Q: How does an antibody grip a surface made mostly of loops, where acidic side chains that need polar partners lie between hydrophobic patches? The target is a leucine-rich repeat protein from Brachyspira.

Target: MKLPNNLETIPDSMLESCGSINTITIPASVKKIENSVFFYCKNFENIRFLNGNLQSMTVGKDIFAGCPLKNVYIPKNSSASDEEWRNTLGIKSTVKIIRE

Starting antibody Fv: VH: EVQLVESGGGLVQPGRSLKLSCLASGSTSGINTMKWIRQAPGKGLEWVASISVSSGSTYYADTVKGRFTISRDNARNTLYLQMTSLRSEDTALYYCAALSLSSSGTIREFWGPGTVVTVSS VL: EIVLTQSPTTMAASPGEKVTLNCLASSSVYSVTWYQQKSGASPKLWIYGTSNLASGVPNRFSGSGSGTSYSLAISSMEAEDVATYYCLHKSVYGLYTFGAGTKLELK

Folding the sequences together gives this model.
């Protein structure tokens, strides 16, 4: 799925229970991800963040609830630690954080 | 289970204002989004506005932007629609709806019976 | 802006017939939601995320589609299925668009 390059907010429940999405890229313009954006997206395995500045983003609760998330891709030069990303995104230790 | 009851509709002249209320009761903790949807007599459904419960972000249809304001009183579980500069095309039954997400992944949406707004000279 | 075009505008079906209602999006969308509204009643969420049946919806209903073309199907029409059905899309900007509806009648 490709989001618009100028999107600033990902609204809550945007893709609720969508079965067609495996991977999504979050544009660098995004400043806010509301609650439950990917609620029970049953094939959703991978998310890529183009903005490495974690502190510039507000991230809601339960955004990956019911998702089979495997990999989170972040910019190589992100100054935030893997733990900071993990805590902010609310993801389990089994989810890999991959710097690219 | 969530119950929604709208109030505040009525007959008003063009250019005037009304404020609609929607009281949510019951098991409201799972409510993610609240919306106003309207239906003109004999016509289809039209989304008017919505608000995110968690973030407070608001969204408006182009037809009402700048004239209507959606808001929510979290303590009272009440949704509002402040309508100004009313026009005859705003005449409709106004529904309140609430989208509820459960921890088990179940999605439910609750609707009230609606409140009638009539804008006529 | 996404426009949803529902067809047919009105449809009649005899008990036991298969029914298919169509929702065509003006450009590609990732999912469609369906509502059922009976005369004199508030709408009910019927199908969400294209193919997930809402609570209490009979298994004779199904939803499908991708890209621009989506449908709601009833495998065997029953009298209680008489209603107007609306499709809905939520954009990435948080804006909702309803189709104009299909009125399903008993033949």
């Amino acid at each position: 799925m490709k989001l618009p390059n100028n999107l600033e907010t990902i609204p809550d429940s945007m893709l609720e229970s969508c079965g067609s999405i495996n991977t999504i890229t979050i544009p660098a313009s995004v400043k806010k991800i509301e609650n439950s954006v990917f609620f029970y997206c049953k094939n959703f395995e991978n998310i890529r963040f183009l903005n490495g500045n974690l502190q510039s983003m507000t991230v809601g609760k339960d955004i990956f609830a019911g998702c089979p998330l495997k990999n989170v891709y972040i910019p190589k030069n992100s100054s935030a630690s893997d733990e900071e990303w993990r805590n902010t995104l609310g993801i389990k230790s089994t989810v890999k954080i991959i710097r690219e | 289970e969530v119950q929604l009851v709208e109030s505040g509709g009525g007959l008003v002249q063009p250019g005037r204002s009304l404020k609609l209320s929607c009281l949510a009761s019951g098991s409201t903790s799972g409510i993610n989004t609240m919306k106003w949807i309207r239906q003109a007599p004999g016509k289809g459904l039209e989304w008017v506005a919505s608000i995110s419960v968690s973030s407070g972000s608001t969204y408006y249809a182009d037809t009402v932007k700048g004239r209507f304001t959606i808001s929510r009183d979290n303590a009272r579980n009440t949704l509002y629609l402040q309508m100004t500069s009313l026009r005859s095309e705003d005449t409709a039954l106004y529904y309140c709806a609430a989208l509820s997400l459960s921890s088990s992944g179940t999605i439910r949406e609750f609707w009230g019976p609606g409140t009638v707004v009539t804008v006529s000279s | 802006e996404i426009v949803l075009t529902q067809s047919p505008t009105t449809m009649a079906a005899s008990p036991g017939e298969k029914v298919t209602l169509n929702c065509l999006a003006s450009s590609s969308v990732y999912s469609v939601t369906w509502y059922q509204q009976k005369s004199g009643a508030s709408p009910k969420l019927w199908i969400y995320g294209t193919s997930n049946l809402a609570s209490g919806v009979p298994n004779r209903f199904s939803g499908s589609g991708s890209g621009t073309s989506y449908s709601l199907a009833i495998s065997s029409m029953e009298a209680e299925d008489v209603a107007t059905y609306y499709c809905l899309h939520k954009s990435v900007y948080g804006l909702y668009t309803f189709g104009a509806g299909t009125k399903l009648e008993l033949k």

A: At the start, heavy-chain S52 hydrogen-bonds to target D12, and heavy-chain S55 and S57 to target E34. Heavy-chain L101 and I107 cover target F39, while light-chain Y30, V92 and Y93 lie against the target's N-terminal region. Numbering is sequential along each chain. All structures and binding changes here are computed predictions, not observations.

Q: What does heavy-chain S104R with light-chain Y48W/G94I do?

A: It is predicted to bind far worse. Originally, heavy-chain S104 grazes target Y40, light-chain G94 grazes target P11, and light-chain framework residue Y48 has no steady partner. The mutant cannot be placed reliably, so its contacts offer no explanation.

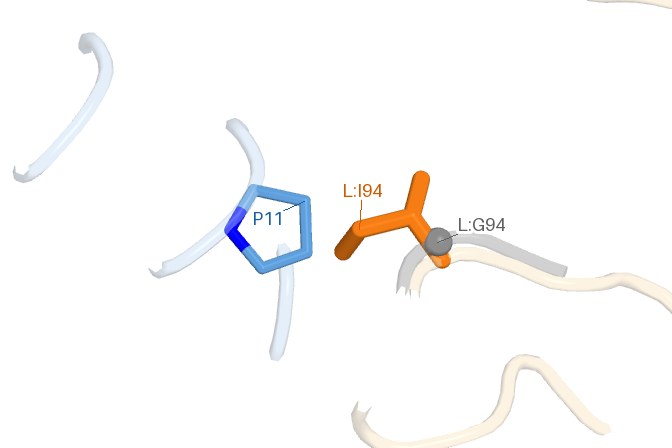
Light-chain G94I is overlaid on the earlier pose near target P11, with the old residue gray, the new orange and the target blue. Each close-up shows one of several predicted models, with close polar atoms joined by dashes; the text goes by what most predictions agree on, which may be fewer bonds.

Q: And heavy-chain Y59L with light-chain N52S/G94N?

A: This scores far below the start, with no dependable binding geometry. Heavy-chain Y59 in CDR-H2 lightly touches target P11 and E34, and light-chain N52 makes no lasting contact. Light-chain G94 also borders target P11, so that area may tolerate little change.

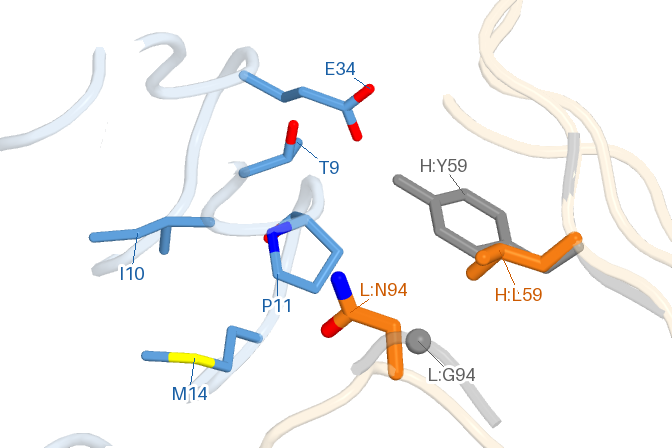
Light-chain G94N and heavy-chain Y59L are overlaid on the earlier pose near target P11 and E34.

Q: What about heavy-chain T33K with light-chain Y96F?

A: The pair is predicted to improve binding. In CDR-H1, threonine only brushes target D12, whereas the longer, positive lysine forms a salt bridge with it. Light-chain position 96 has no steady contact either way, so the bridge is the likelier cause, though it is not isolated. Both mutations carry forward in the best design so far.

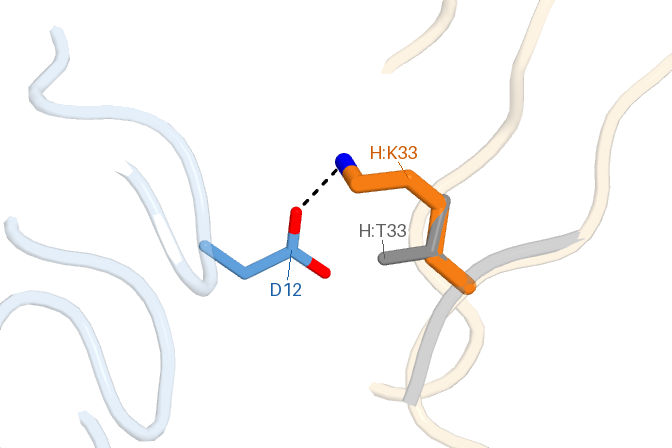
Heavy-chain T33K is shown with target D12.

Q: From there, what does heavy-chain Y59W with light-chain K90N give?

A: It is expected to reduce affinity sharply. In the best design so far, heavy-chain Y59 hydrogen-bonds to target E34, and light-chain K90 skims target S13 and M14. Losing the hydroxyl or the charge could matter, but the new arrangement is too uncertain to tell.

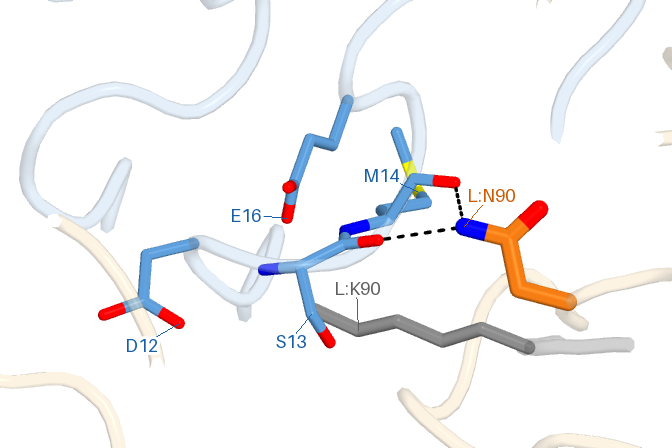
Light-chain K90N is shown with target D12, S13, M14 and E16.

Q: How does heavy-chain N32R with light-chain Y30R fare?

A: It scores far below the best design so far and has no trustworthy placement. Heavy-chain N32 rests against target D12 and hydrogen-bonds to target S13. Light-chain Y30 lies against target M1 and I21, with hydrogen bonds to target M1 and S20. A charge may suit that greasy patch poorly, although two things change at once.

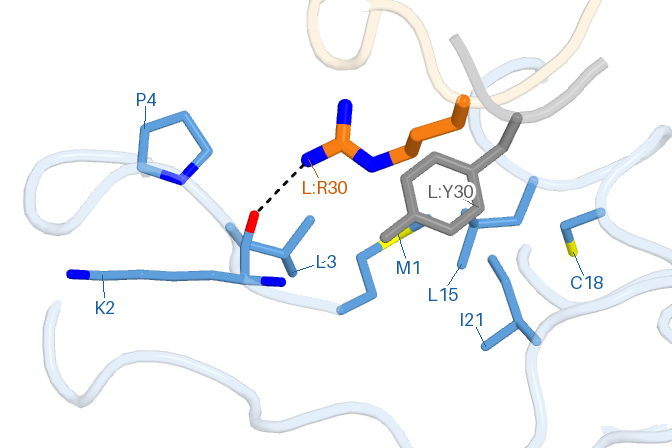
Light-chain Y30R appears among target M1, L3, L15 and I21.

Q: What happens with light-chain Y30I/G49N/V92L?

A: It is predicted to bind worse. The isoleucine touches target M1 and L15 but lacks the tyrosine's hydrogen bonds. The asparagine gains a bond to the backbone of target E16, and the leucine meets target L3, P4 and M14 just as valine does. Losing the tyrosine plausibly outweighs the gain.

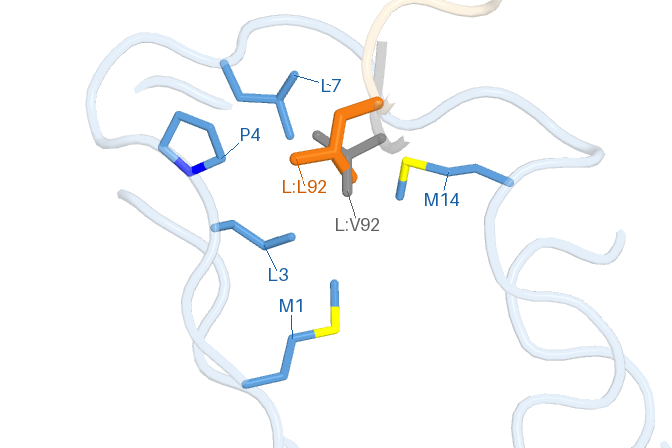
Light-chain V92L appears with target L3, P4 and M14.

Q: And heavy-chain K33T/G105L?

A: These mutations are predicted to impair binding. In CDR-H3, leucine turns glycine's faint contact into packing against target F39, Y40, A65 and G66. However, threonine gives up the salt bridge to target D12, and heavy-chain S103 loses its backbone hydrogen bond to target Y40. The extra hydrophobic contact apparently cannot repay such losses.

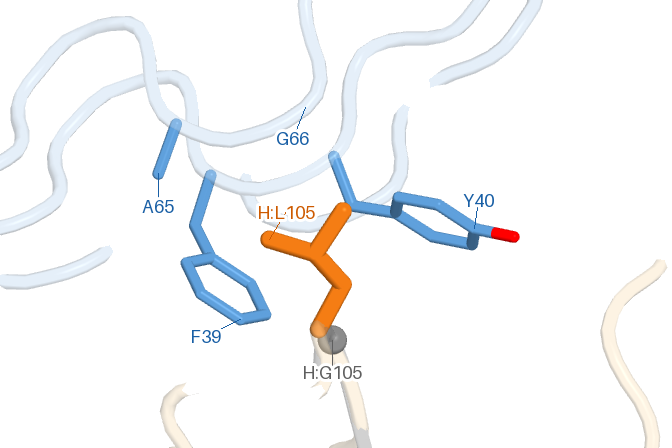
Heavy-chain G105L is shown with target F39, Y40, A65 and G66.

Q: What comes of heavy-chain N32G/S52E/L99F?

A: The design is predicted to bind far worse, and its position is unresolved. It removes the side chains that hydrogen-bond to target S13 and D12, and enlarges a leucine bordering target S13 and E16. Glutamate in place of the serine may also repel target D12.

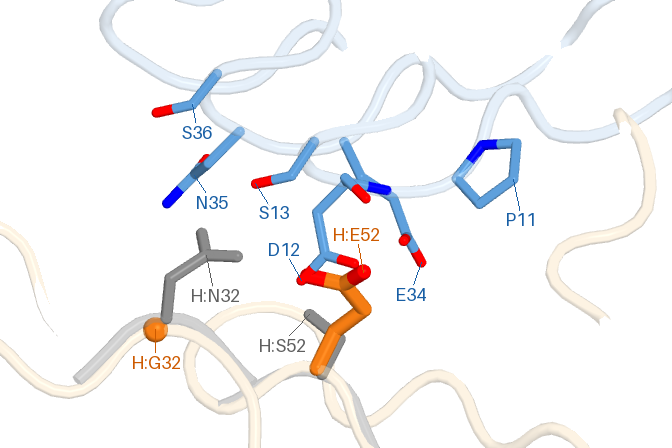
Heavy-chain N32G/S52E is overlaid on the earlier pose near target D12 and S13.

Q: How about heavy-chain S55P/G105S?

A: It scores below the best design so far. Proline has no hydroxyl to bond with target E34 and only grazes target K32. The new serine sits more firmly against target Y40 than glycine does, while light-chain V92 loses target L3. Either loss could contribute.

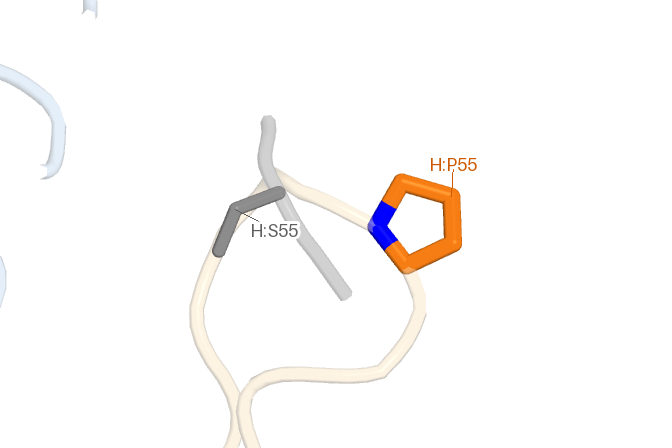
Heavy-chain S55P is shown with the old binder overlaid on the new pose.

Q: What does heavy-chain Y59R/S102T do?

A: It is expected to reduce affinity greatly. The tyrosine that bonds to target E34 is replaced, as is a serine at the edge of target F39. Arginine could in principle pair with glutamate, but no credible complex emerges, hinting that charge alone is not enough.

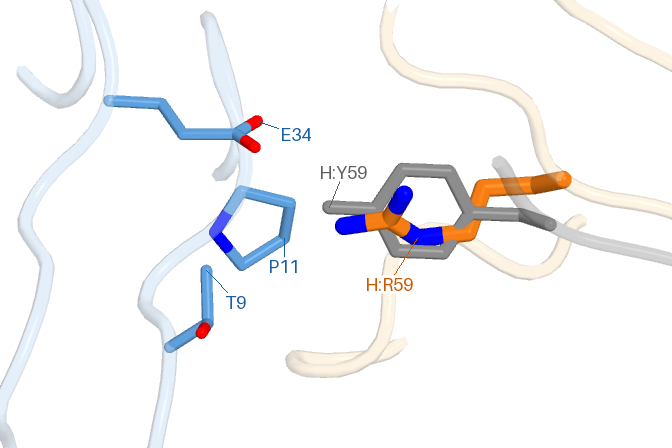
Heavy-chain Y59R appears with target T9, P11 and E34.

Q: And heavy-chain S57R/S104K?

A: This is predicted to bind far worse, with no settled orientation. Heavy-chain S57 hydrogen-bonds to both target K32 and E34, while heavy-chain S104 just reaches target Y40. A small hydroxyl can serve both charges, whereas arginine might crowd them or repel the target's lysine.

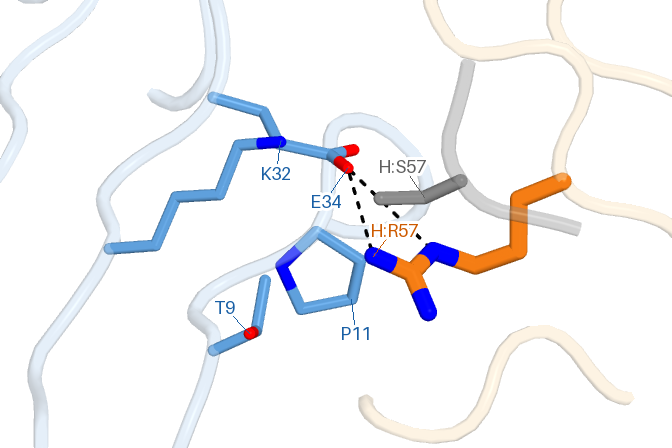
Heavy-chain S57R is shown with target K32 and E34.

Q: What about heavy-chain S54A/Y59E?

A: The pair is predicted to impair binding severely. The serine has only slight contact with target N35, but the tyrosine donates a hydrogen bond to target E34. Putting an acid there suggests repulsion, though no reliable structure confirms it.

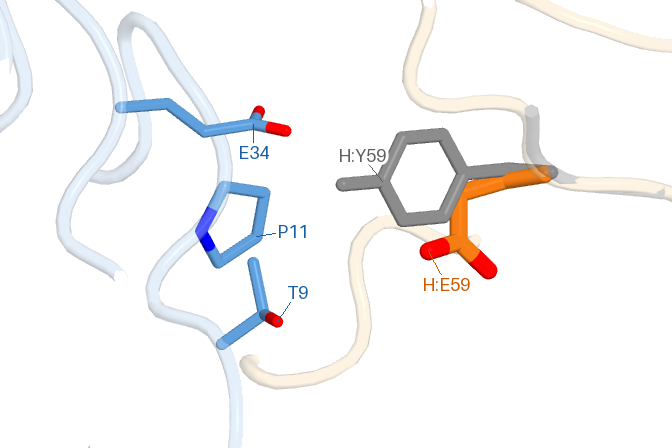
Heavy-chain Y59E is overlaid on the earlier pose near target T9, P11 and E34.

Q: How does heavy-chain S55E/Y59I/L101F compare?

A: It scores far below the best design so far. Two hydroxyls that bond to target E34 disappear, an acid arrives nearby, and the leucine against target F39 becomes bulkier. Any of these could hurt, and the new contacts are too uncertain to read.

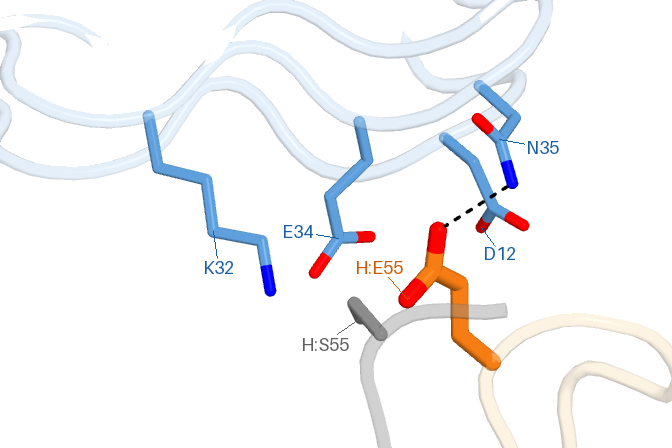
Heavy-chain S55E appears with target D12, K32, E34 and N35.

Q: And heavy-chain S52M/L101I?

A: It is predicted to bind far worse, without a clear binding mode. Methionine cannot reproduce serine's hydrogen bond to target D12, and isoleucine, which branches nearer the backbone, may fit target F39 less well than leucine.

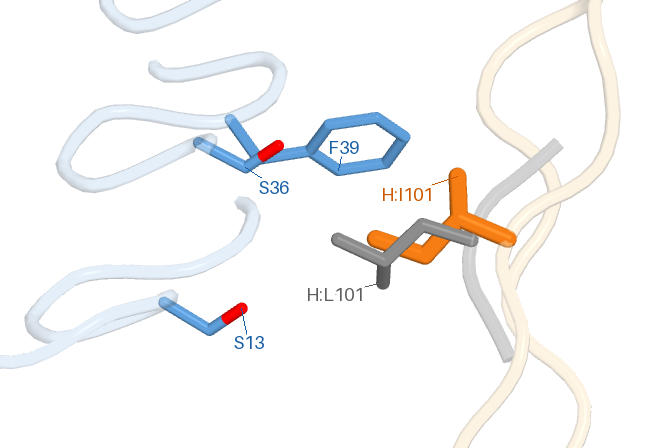
Heavy-chain L101I is overlaid on the earlier pose near target S13, S36 and F39.

Q: What does heavy-chain V53A/S55H/S57D give?

A: It scores about level with the best design so far and is not kept. Alanine, like valine, only brushes target D12. Histidine drops serine's bond to target E34 and skims target T58. Aspartate trades hydrogen bonds to target K32 and E34 for a salt bridge with the former, while sitting near the latter's like charge. Gains and losses may cancel.

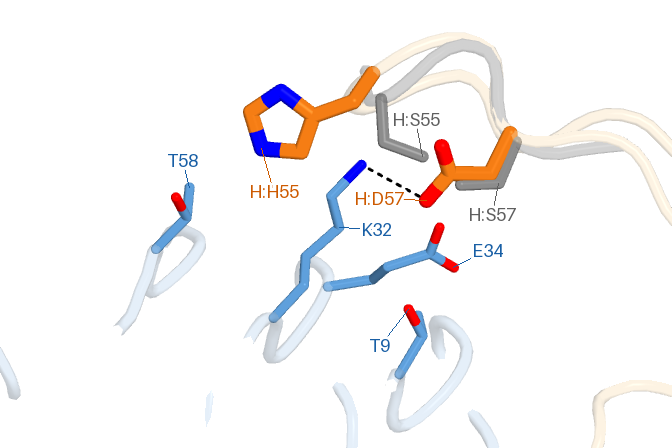
Heavy-chain S55H/S57D is shown with target K32, E34 and T58.

Q: How about heavy-chain S54T/S103G/G105A?

A: It is expected to reduce affinity. Threonine turns a faint contact with target N35 into a hydrogen bond, and alanine settles more closely against target Y40. But heavy-chain position 103 loses its backbone bond to target Y40, perhaps because glycine loosens CDR-H3.

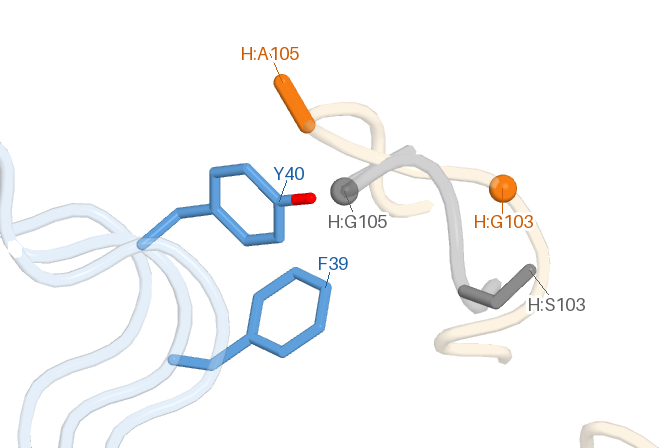
Heavy-chain S103G/G105A appears with target F39 and Y40.

Q: What happens with heavy-chain N32R/T106I and light-chain S31D?

A: This is expected to enhance affinity greatly, and all three mutations are kept. Arginine gives up asparagine's bond to target S13 and takes over the salt bridge to target D12. Heavy-chain K33 now bonds to that aspartate's backbone, and heavy-chain S54 also gains a hydrogen bond to the residue. Light-chain D31 touches target C18, where serine had no steady partner, while the isoleucine loses threonine's slight contact with target F39.

The richer network around target D12 is a plausible cause, but no mutation is isolated. Heavy-chain N32R also appears in the poorly scoring design with light-chain Y30R, which points suspicion there toward the light-chain change.

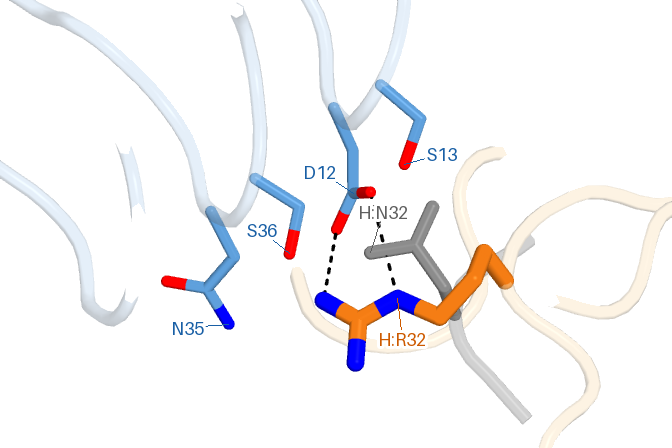
Heavy-chain N32R is shown with target D12, S13, N35 and S36.

Q: Which design is best overall?

A: The one carrying heavy-chain N32R/T33K/T106I and light-chain S31D/Y96F. It is predicted to bind far better than the start, with a confidently modelled interface.

Final design: VH: EVQLVESGGGLVQPGRSLKLSCLASGSTSGIRKMKWIRQAPGKGLEWVASISVSSGSTYYADTVKGRFTISRDNARNTLYLQMTSLRSEDTALYYCAALSLSSSGIIREFWGPGTVVTVSS VL: EIVLTQSPTTMAASPGEKVTLNCLASSSVYDVTWYQQKSGASPKLWIYGTSNLASGVPNRFSGSGSGTSYSLAISSMEAEDVATYYCLHKSVYGLFTFGAGTKLELK

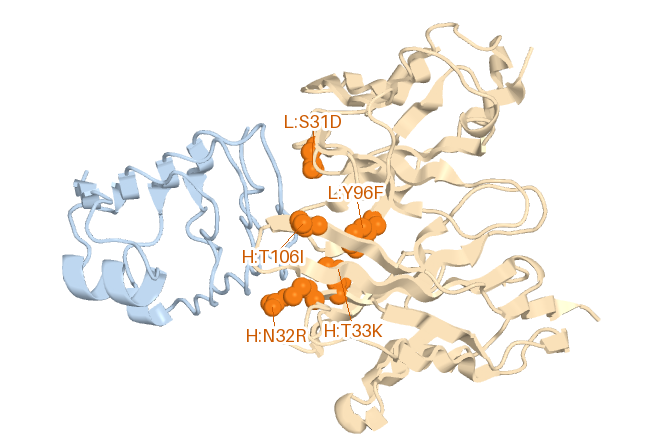
The whole final complex is shown with the target pale blue, the binder pale orange and side chains that differ from the start as orange spheres.

Q: So what does this target want from a binder?

A: The predictions favor positive side chains at heavy-chain 32 and 33 around target D12, supported by heavy-chain S54. Small hydroxyls at heavy-chain 55 and 57 suit target E34, though a histidine and aspartate combination is tolerated, and light-chain K90 pairs with target E16.

For the hydrophobic patches, they favor aliphatic heavy-chain L101 and I107 against target F39, with the backbone of heavy-chain S103 bonding to target Y40. Heavy-chain Y59 covers target P11, and aromatic or aliphatic light-chain Y30, V92, Y93 and F96 cover the target's N-terminal region.

They disfavor designs that replace heavy-chain S52, Y59, L101 or G105, or light-chain Y30 or G94, and those with glutamate facing target D12 or E34. Those mutations always come with others, so each warning is an inference, with the most repeated support for keeping heavy-chain Y59.